# Reading a Nanobody Interface, One Mutation at a Time

Our starting design is a nanobody that lies across the β-strands of its target, a DUF3862 domain-containing protein from Eubacteriaceae.

Target sequence: MTKAQYDKITNGMTYDQVKQIIGSDGSKLSESTYKDAQGNTVNVQIFYWQGNGSSDSNANITFQGNTVASKSSYGLK

Starting nanobody: QVQLQESGGGLVQAGGSLRLSCAASGSISSFQLETWYRQAPGKQREWVATMDNDGIIFYASSVEGRFTLSRDNAKNTVYLQMNSLKPEDTAVYYCNLFRRRREYWGQGTQVTVSS

The two are predicted to dock like this:
Amino acid sequence: MTKAQYDKITNGMTYDQVKQIIGSDGSKLSESTYKDAQGNTVNVQIFYWQGNGSSDSNANITFQGNTVASKSSYGLK
Amino acid sequence: QVQLQESGGGLVQAGGSLRLSCAASGSISSFQLETWYRQAPGKQREWVATMDNDGIIFYASSVEGRFTLSRDNAKNTVYLQMNSLKPEDTAVYYCNLFRRRREYWGQGTQVTVSS
Repeated sequence: MTKAQYDKITNGMTYDQVKQIIGSDGSKLSESTYKDAQGNTVNVQIFYWQGNGSSDSNANITFQGNTVASKSSYGLK
Repeated sequence: QVQLQESGGGLVQAGGSLRLSCAASGSISSFQLETWYRQAPGKQREWVATMDNDGIIFYASSVEGRFTLSRDNAKNTVYLQMNSLKPEDTAVYYCNLFRRRREYWGQGTQVTVSS
């Protein structure tokens, strides 16, 4: 993943929209759930992509209810 | 290797407060994600809250407005402040830190909320 690709990712995007921007699948780091105030089960997934900088460069994207809720990165170019 | 130690759990009345601590043996400023999970007996582990490396925090909606995640980089400690506690918050709470595809877990701290 490049910094330009990372910057295009916004909250509310689906996983498939993110994959289309990046051009590859991420690696699933974790999957968990919680119960919302109405008792519905909400899925939370964190995916990881290798970055294009040093070997430590990366990004991760958190999906809540199948849409982007958060992103973070290190060392993207 | 990074070692994590949770503390601050205990028995508290409904409506009460507790602050959980997760002390790391190394610098926490280098971690990309800082997450709390909880697990009640016989249930699957439940996500509670996450802080990313920009300091953006998001919560499970069941705890939002009651729980606050924070950190103290000088003490290498992550905190979960739990207010307005309910019996349904009773669980073992685990802290999880993530860096470079590697997760670090604490051993857990018990929180029991009585009515």

Numbering runs sequentially along each chain and follows no antibody scheme. Every structure and binding outcome here comes from computation, with nothing measured.

The nanobody's framework holds one side of the site: W47 pairs backbone to backbone with target T33, while E46, W47 and A60 rest against target Y34. CDR1 reaches target I46, N58 and N60, CDR2 meets target T62, S70 and S73, and CDR3 covers target L29, Y48 and D56. Each step mutates the best nanobody so far, called the parent, and is compared with it.

## Step 1: Y59→V

Problem: Y59, in CDR2, only grazes target Q64. Claim: the Y59→V variant and the parent bind about equally. True or false?

Solution: False; the variant is predicted to bind worse, and the parent stays. No reliable pose emerges. So faint a contact hardly explains this, but the ring may support the nanobody's own structure.

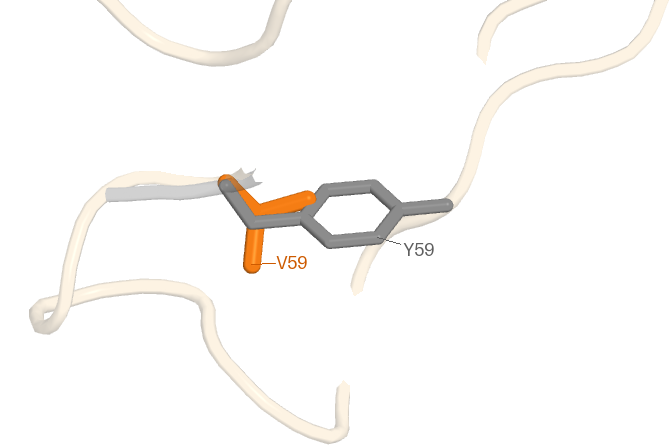
Y59→V laid onto the parent's pose, with the old side chain gray, the new one orange, and no target residue (blue in these close-ups) near enough to draw. Throughout, dashed lines are the polar contacts of just the one model drawn; the text goes by what most predictions agree on, which may be fewer bonds.

## Step 2: F98→Y

Problem: F98, in CDR3, lies against target L29 and Y48. After F98→Y, does the nanobody bind more or less avidly?

Solution: Apparently neither; predicted binding looks unchanged, so F98 stays. Tyrosine keeps target L29 but loses Y48, while binder Q32 picks up target Y74. The added hydroxyl seems to offer no net benefit.

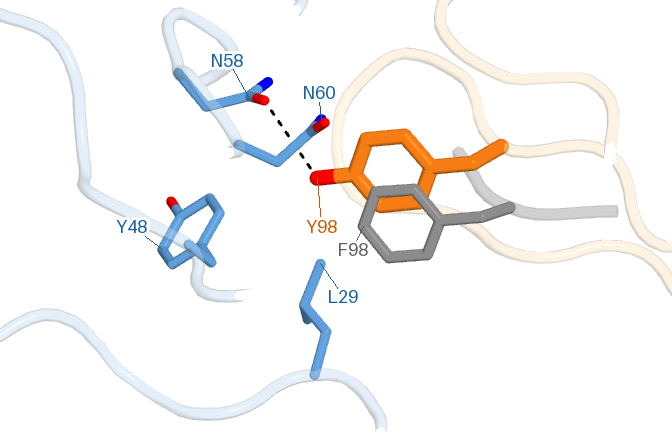
F98→Y with target L29, Y48, N58 and N60.

## Step 3: R100→Y

Problem: R100, in CDR3, packs against target D56 and forms a salt bridge with it. True or false: with R100→Y, the nanobody no longer binds as well as the parent.

Solution: True, it is predicted to bind less well, and R100 remains. The model finds no convincing placement, probably because neutral tyrosine cannot replace the charge pairing.

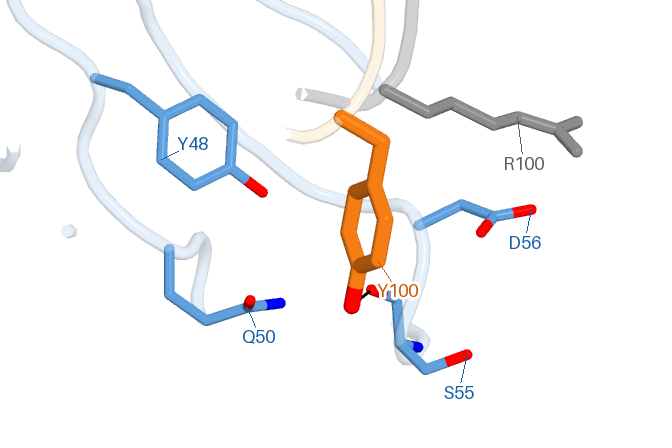
R100→Y with target Y48, Q50, S55 and D56.

## Step 4: L33→F, R100→Y, E103→D

Problem: L33, in CDR1, sits on target I46 and N60. In CDR3, R100 pairs with target D56, and E103 brushes target L29 and S30. Should we expect L33→F, R100→Y and E103→D together to boost binding?

Solution: No, expect a decline; all three are dropped. The pose is uncertain. R100→Y is unfavorable alone, so we cannot judge the other two mutations.

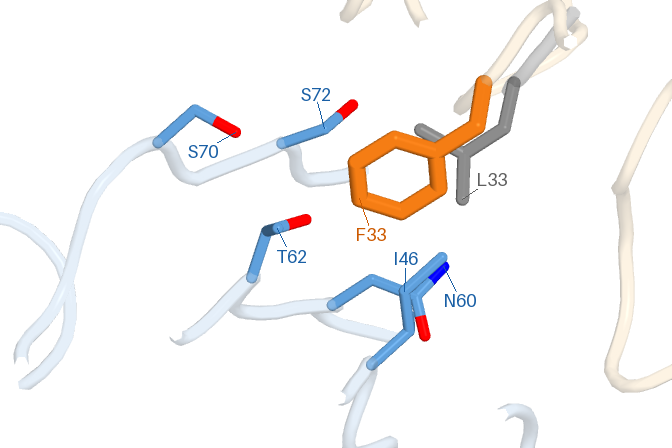
L33→F with target I46, N60, T62, S70 and S72.

## Step 5: N53→I

Problem: N53, in CDR2, hydrogen-bonds to the backbone of target S73. Does N53→I affect binding?

Solution: It seems to: predicted binding weakens, and N53 is kept. The variant has no dependable pose. Isoleucine's side chain cannot hydrogen-bond, which likely suits this polar stretch of target poorly.

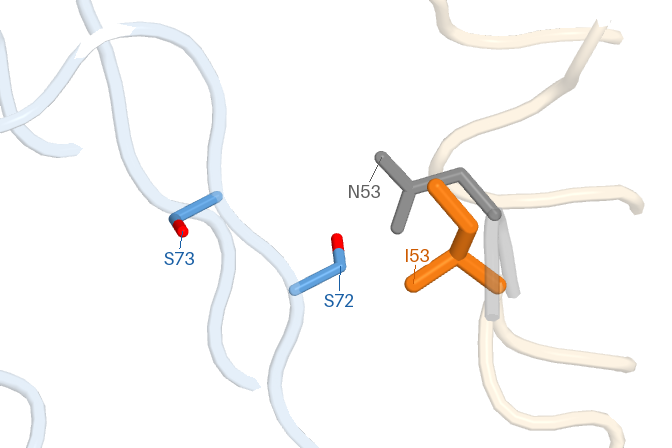
N53→I with target S72 and S73.

## Step 6: F58→L

Problem: F58, in CDR2, rests on target T62 and S70. What is the likely effect of F58→L?

Solution: Likely a large gain in binding, and this variant becomes the parent. Leucine keeps both contacts and adds target A69, while binder Y37 gains a hydrogen bond to target S30. A smaller, more flexible hydrophobic group plausibly settles among these short side chains better than a rigid ring.

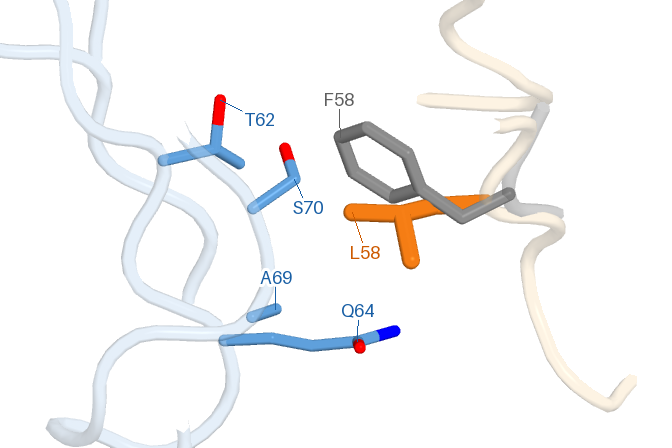
F58→L with target T62, Q64, A69 and S70.

## Step 7: F31→N, E34→L, F98→W

Problem: F31 and E34, in CDR1, make no lasting target contact, and F98 now leans only on target L29. Claim: the variant with F31→N, E34→L and F98→W binds about as well as the parent. True or false?

Solution: False; it is predicted to bind better, and all three carry forward. N31 hydrogen-bonds to target N58 and packs against Y74, W98 keeps target L29, and L34 stays out of contact. Binder D54 gains target S72, while binder Q32 loses its bond to target N58 and binder L33 leaves target I46. The new amide contacts are a tempting explanation, but no mutation is isolated.

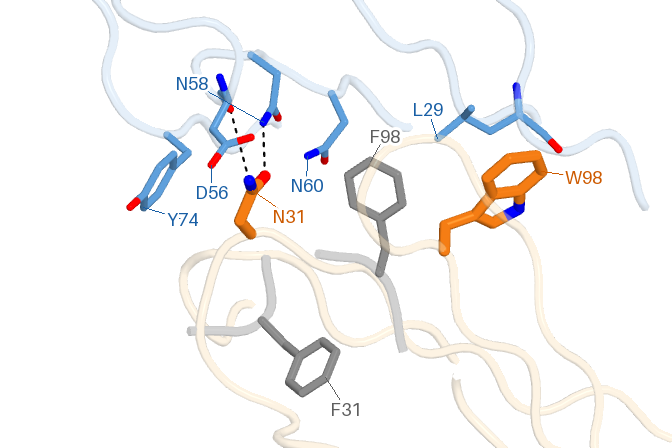
F98→W and F31→N with target L29, D56, N58, N60 and Y74.

## Step 8: N31→F, D52→N, L58→F

Problem: N31 engages target N58 and Y74. In CDR2, D52 now lies on target S72, and L58 covers target T62, A69 and S70. After N31→F, D52→N and L58→F, is binding more or less avid?

Solution: Far less avid, the prediction suggests, so the parent stands. F31 has no stable partner, F58 misses target T62, and N52 bonds to the backbone of target K71. Binder Q32 bonds to target N58 and S72, binder L33 regains target I46, and binder D54 loses target S72. Step 6 makes L58→F a suspect, though the three effects cannot be separated.

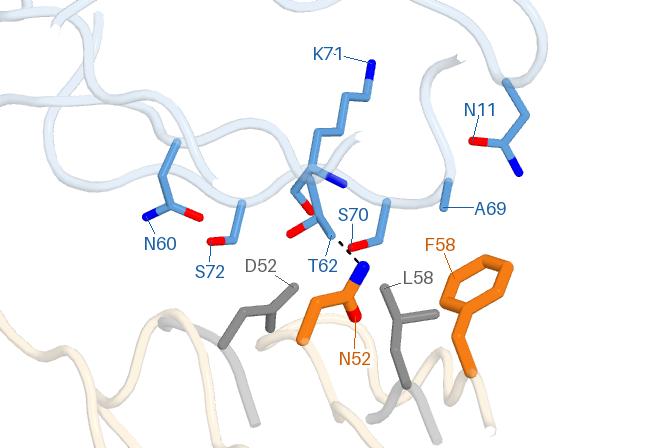
L58→F and D52→N with target N60, T62, A69, S70, K71 and S72.

## Step 9: Y59→F

Problem: Y59 still just brushes target Q64. True or false: with Y59→F, the nanobody no longer binds as well as the parent.

Solution: False; it is predicted to bind about as well, and Y59 stays. Phenylalanine makes the same faint contact. Together with step 1, this suggests that the ring matters and the hydroxyl is dispensable.

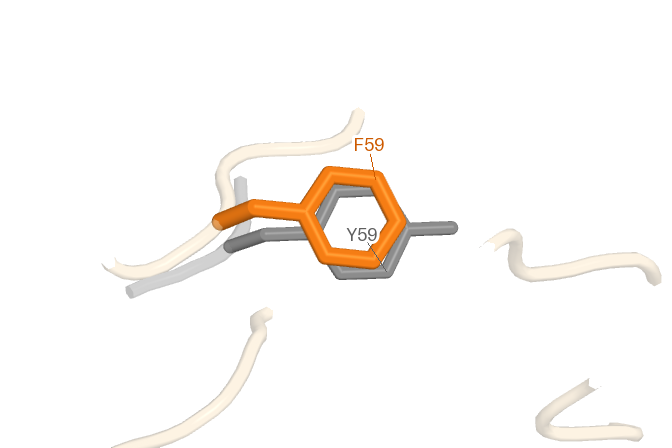
Y59→F, with no target residue near enough to draw.

## Step 10: T35→Y

Problem: T35, in CDR1, lightly touches target I46. Should we expect T35→Y to boost binding?

Solution: No, expect a steep decline; threonine stays. The model cannot place the variant with confidence. There is probably too little room here for a large ring.

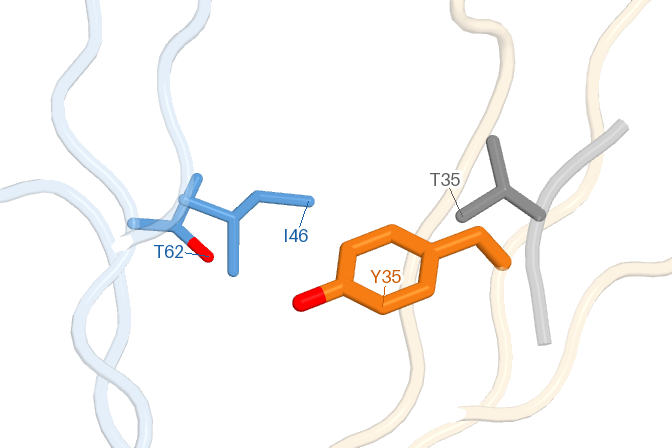
T35→Y with target I46 and T62.

## Step 11: D52→P

Problem: D52 sits against target S72. Does D52→P affect binding?

Solution: It does not appear to in the prediction, and D52 is retained. Proline only skims target S70 and S72, but binder D54 bonds to the backbone of target S73, and binder I56 forms a backbone hydrogen bond with target S70. These may compensate, and the negative charge seems inessential.

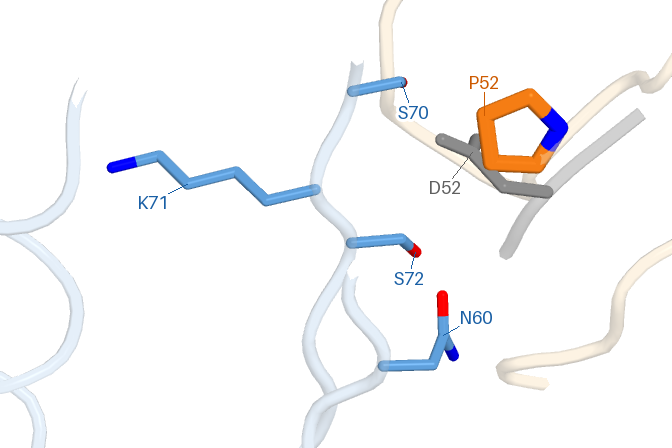
D52→P with target N60, S70, K71 and S72.

## Step 12: N31→F, N53→S, L58→F

Problem: N31 meets target N58 and Y74, N53 now hydrogen-bonds with target N58 and S72, and L58 lies on target T62, A69 and S70. What is the likely effect of N31→F, N53→S and L58→F?

Solution: Likely a large loss in binding, and none is adopted. No trustworthy pose appears. The two returns to phenylalanine are shared with step 8 and may be responsible, leaving the effect of N53→S unknown.

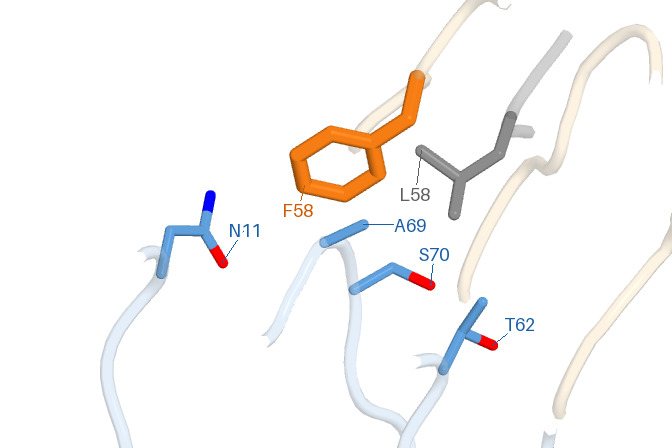
L58→F with target N11, T62, A69 and S70.

## Step 13: T50→Y

Problem: T50, in CDR2, is in glancing contact with target I46. Claim: the T50→Y variant and the parent bind about equally. True or false?

Solution: False; the variant is predicted to bind far worse and is discarded. Its placement is unresolved. As at binder position 35, tyrosine probably crowds the space over target I46.

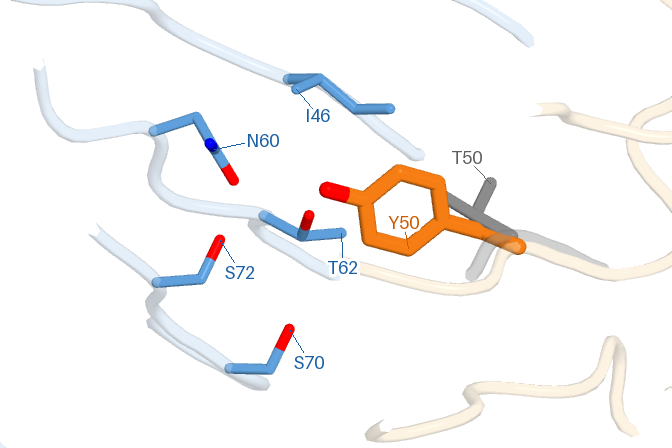
T50→Y laid onto the parent's pose, with target I46, N60, T62, S70 and S72.

## Step 14: R102→E

Problem: R102, in CDR3, has no consistent contact with the target. After R102→E, does the nanobody bind more or less avidly?

Solution: More avidly, by prediction, making this the new parent. Glutamate also stays clear of the target, though binder L33 recovers target I46. Direct contacts do not explain the gain; breaking up a run of three arginines may ease repulsion within the loop.

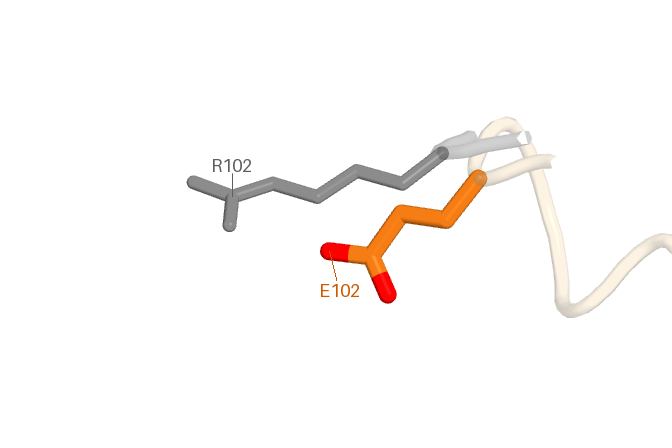
R102→E, with no target residue near enough to draw.

## Step 15: D52→Y

Problem: D52 still rests on target S72. True or false: with D52→Y, the nanobody no longer binds as well as the parent.

Solution: True, it is predicted to bind less well, so D52 remains. Yet tyrosine hydrogen-bonds to target T62 and packs against T62, S70 and S72. More contact need not help: since compact proline is tolerated, the ring's bulk may strain the fit.

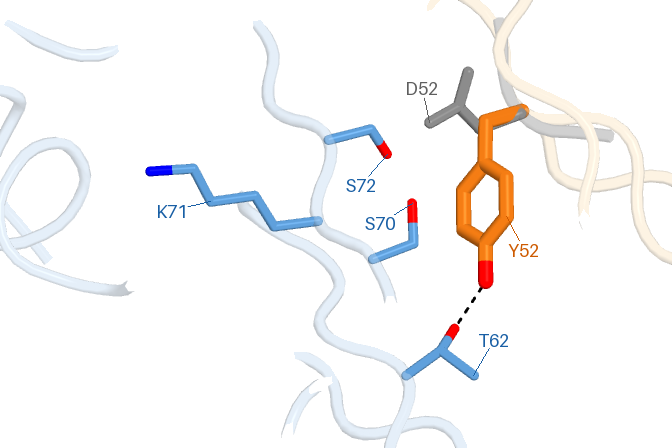
D52→Y with target T62, S70, K71 and S72.

## Step 16: I56→L

Problem: I56, in CDR2, only just reaches target S70. Should we expect I56→L to boost binding?

Solution: No, expect no change; the parent stays. Leucine lies more fully against target S70, but exchanging similar hydrophobic groups beside a small polar residue probably gains little.

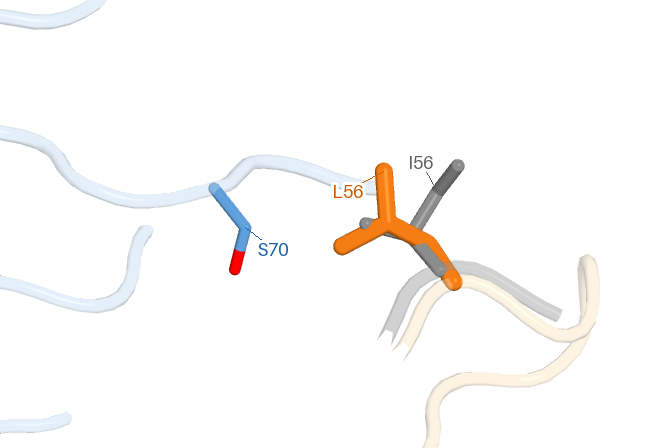
I56→L with target S70.

## Step 17: R101→G

Problem: R101, in CDR3, lies against target Y48. Does R101→G affect binding?

Solution: It seems to: predicted binding weakens, and R101 is kept. Glycine makes no persistent contact, and binder L33 loses target I46, although binder Y37 gains a hydrogen bond to target S30. Removing the side chain likely uncovers the target's aromatic ring and may loosen the loop.

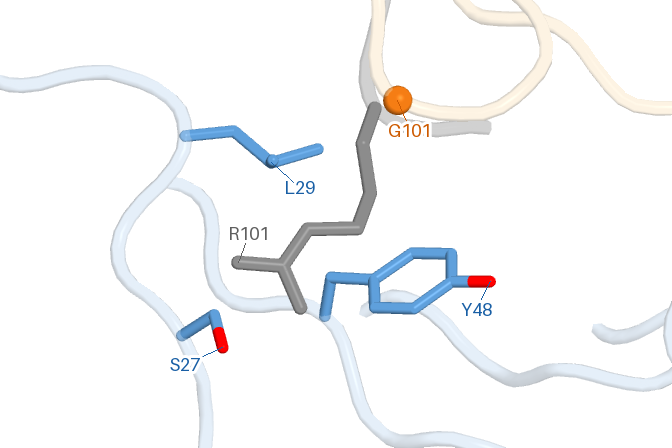
R101→G with target S27, L29 and Y48.

## What this target wants

The best design comes from step 14 and carries F31→N, E34→L, F58→L, F98→W and R102→E. Its interface is confidently modelled, and it is predicted to bind far better than the start.

Final nanobody: QVQLQESGGGLVQAGGSLRLSCAASGSISSNQLLTWYRQAPGKQREWVATMDNDGIILYASSVEGRFTLSRDNAKNTVYLQMNSLKPEDTAVYYCNLWRRREEYWGQGTQVTVSS

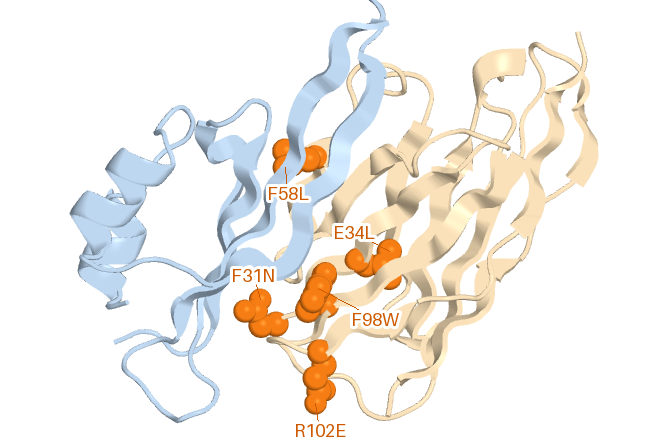
The final complex, with the target pale blue, the nanobody pale orange and the side chains that differ from the start as orange spheres.

The predictions favor leucine over phenylalanine at binder position 58, against target T62, A69 and S70. In CDR3 they favor a positive R100 opposite target D56, a long R101 on target Y48, and glutamate over arginine at 102. Aromatic side chains suit binder positions 59 and 98, the latter over target L29, and polar asparagine suits 53. Binder N31, meeting target N58 and Y74, belongs to the best design, but its benefit is never separated from that of L34 and W98.

Binder L33 on target I46 and N60 also carries the modelled interface, as does the framework grip of E46, W47, A60 and S62 along target T33 to D36, though none is tested alone.

The predictions argue against bulky rings at binder positions 35, 50 and 52, and against giving up the ring at 59 or the arginines at 100 and 101. Overall, they favor compact side chains against the middle of the sheet, with longer ones reaching target Y48 and D56.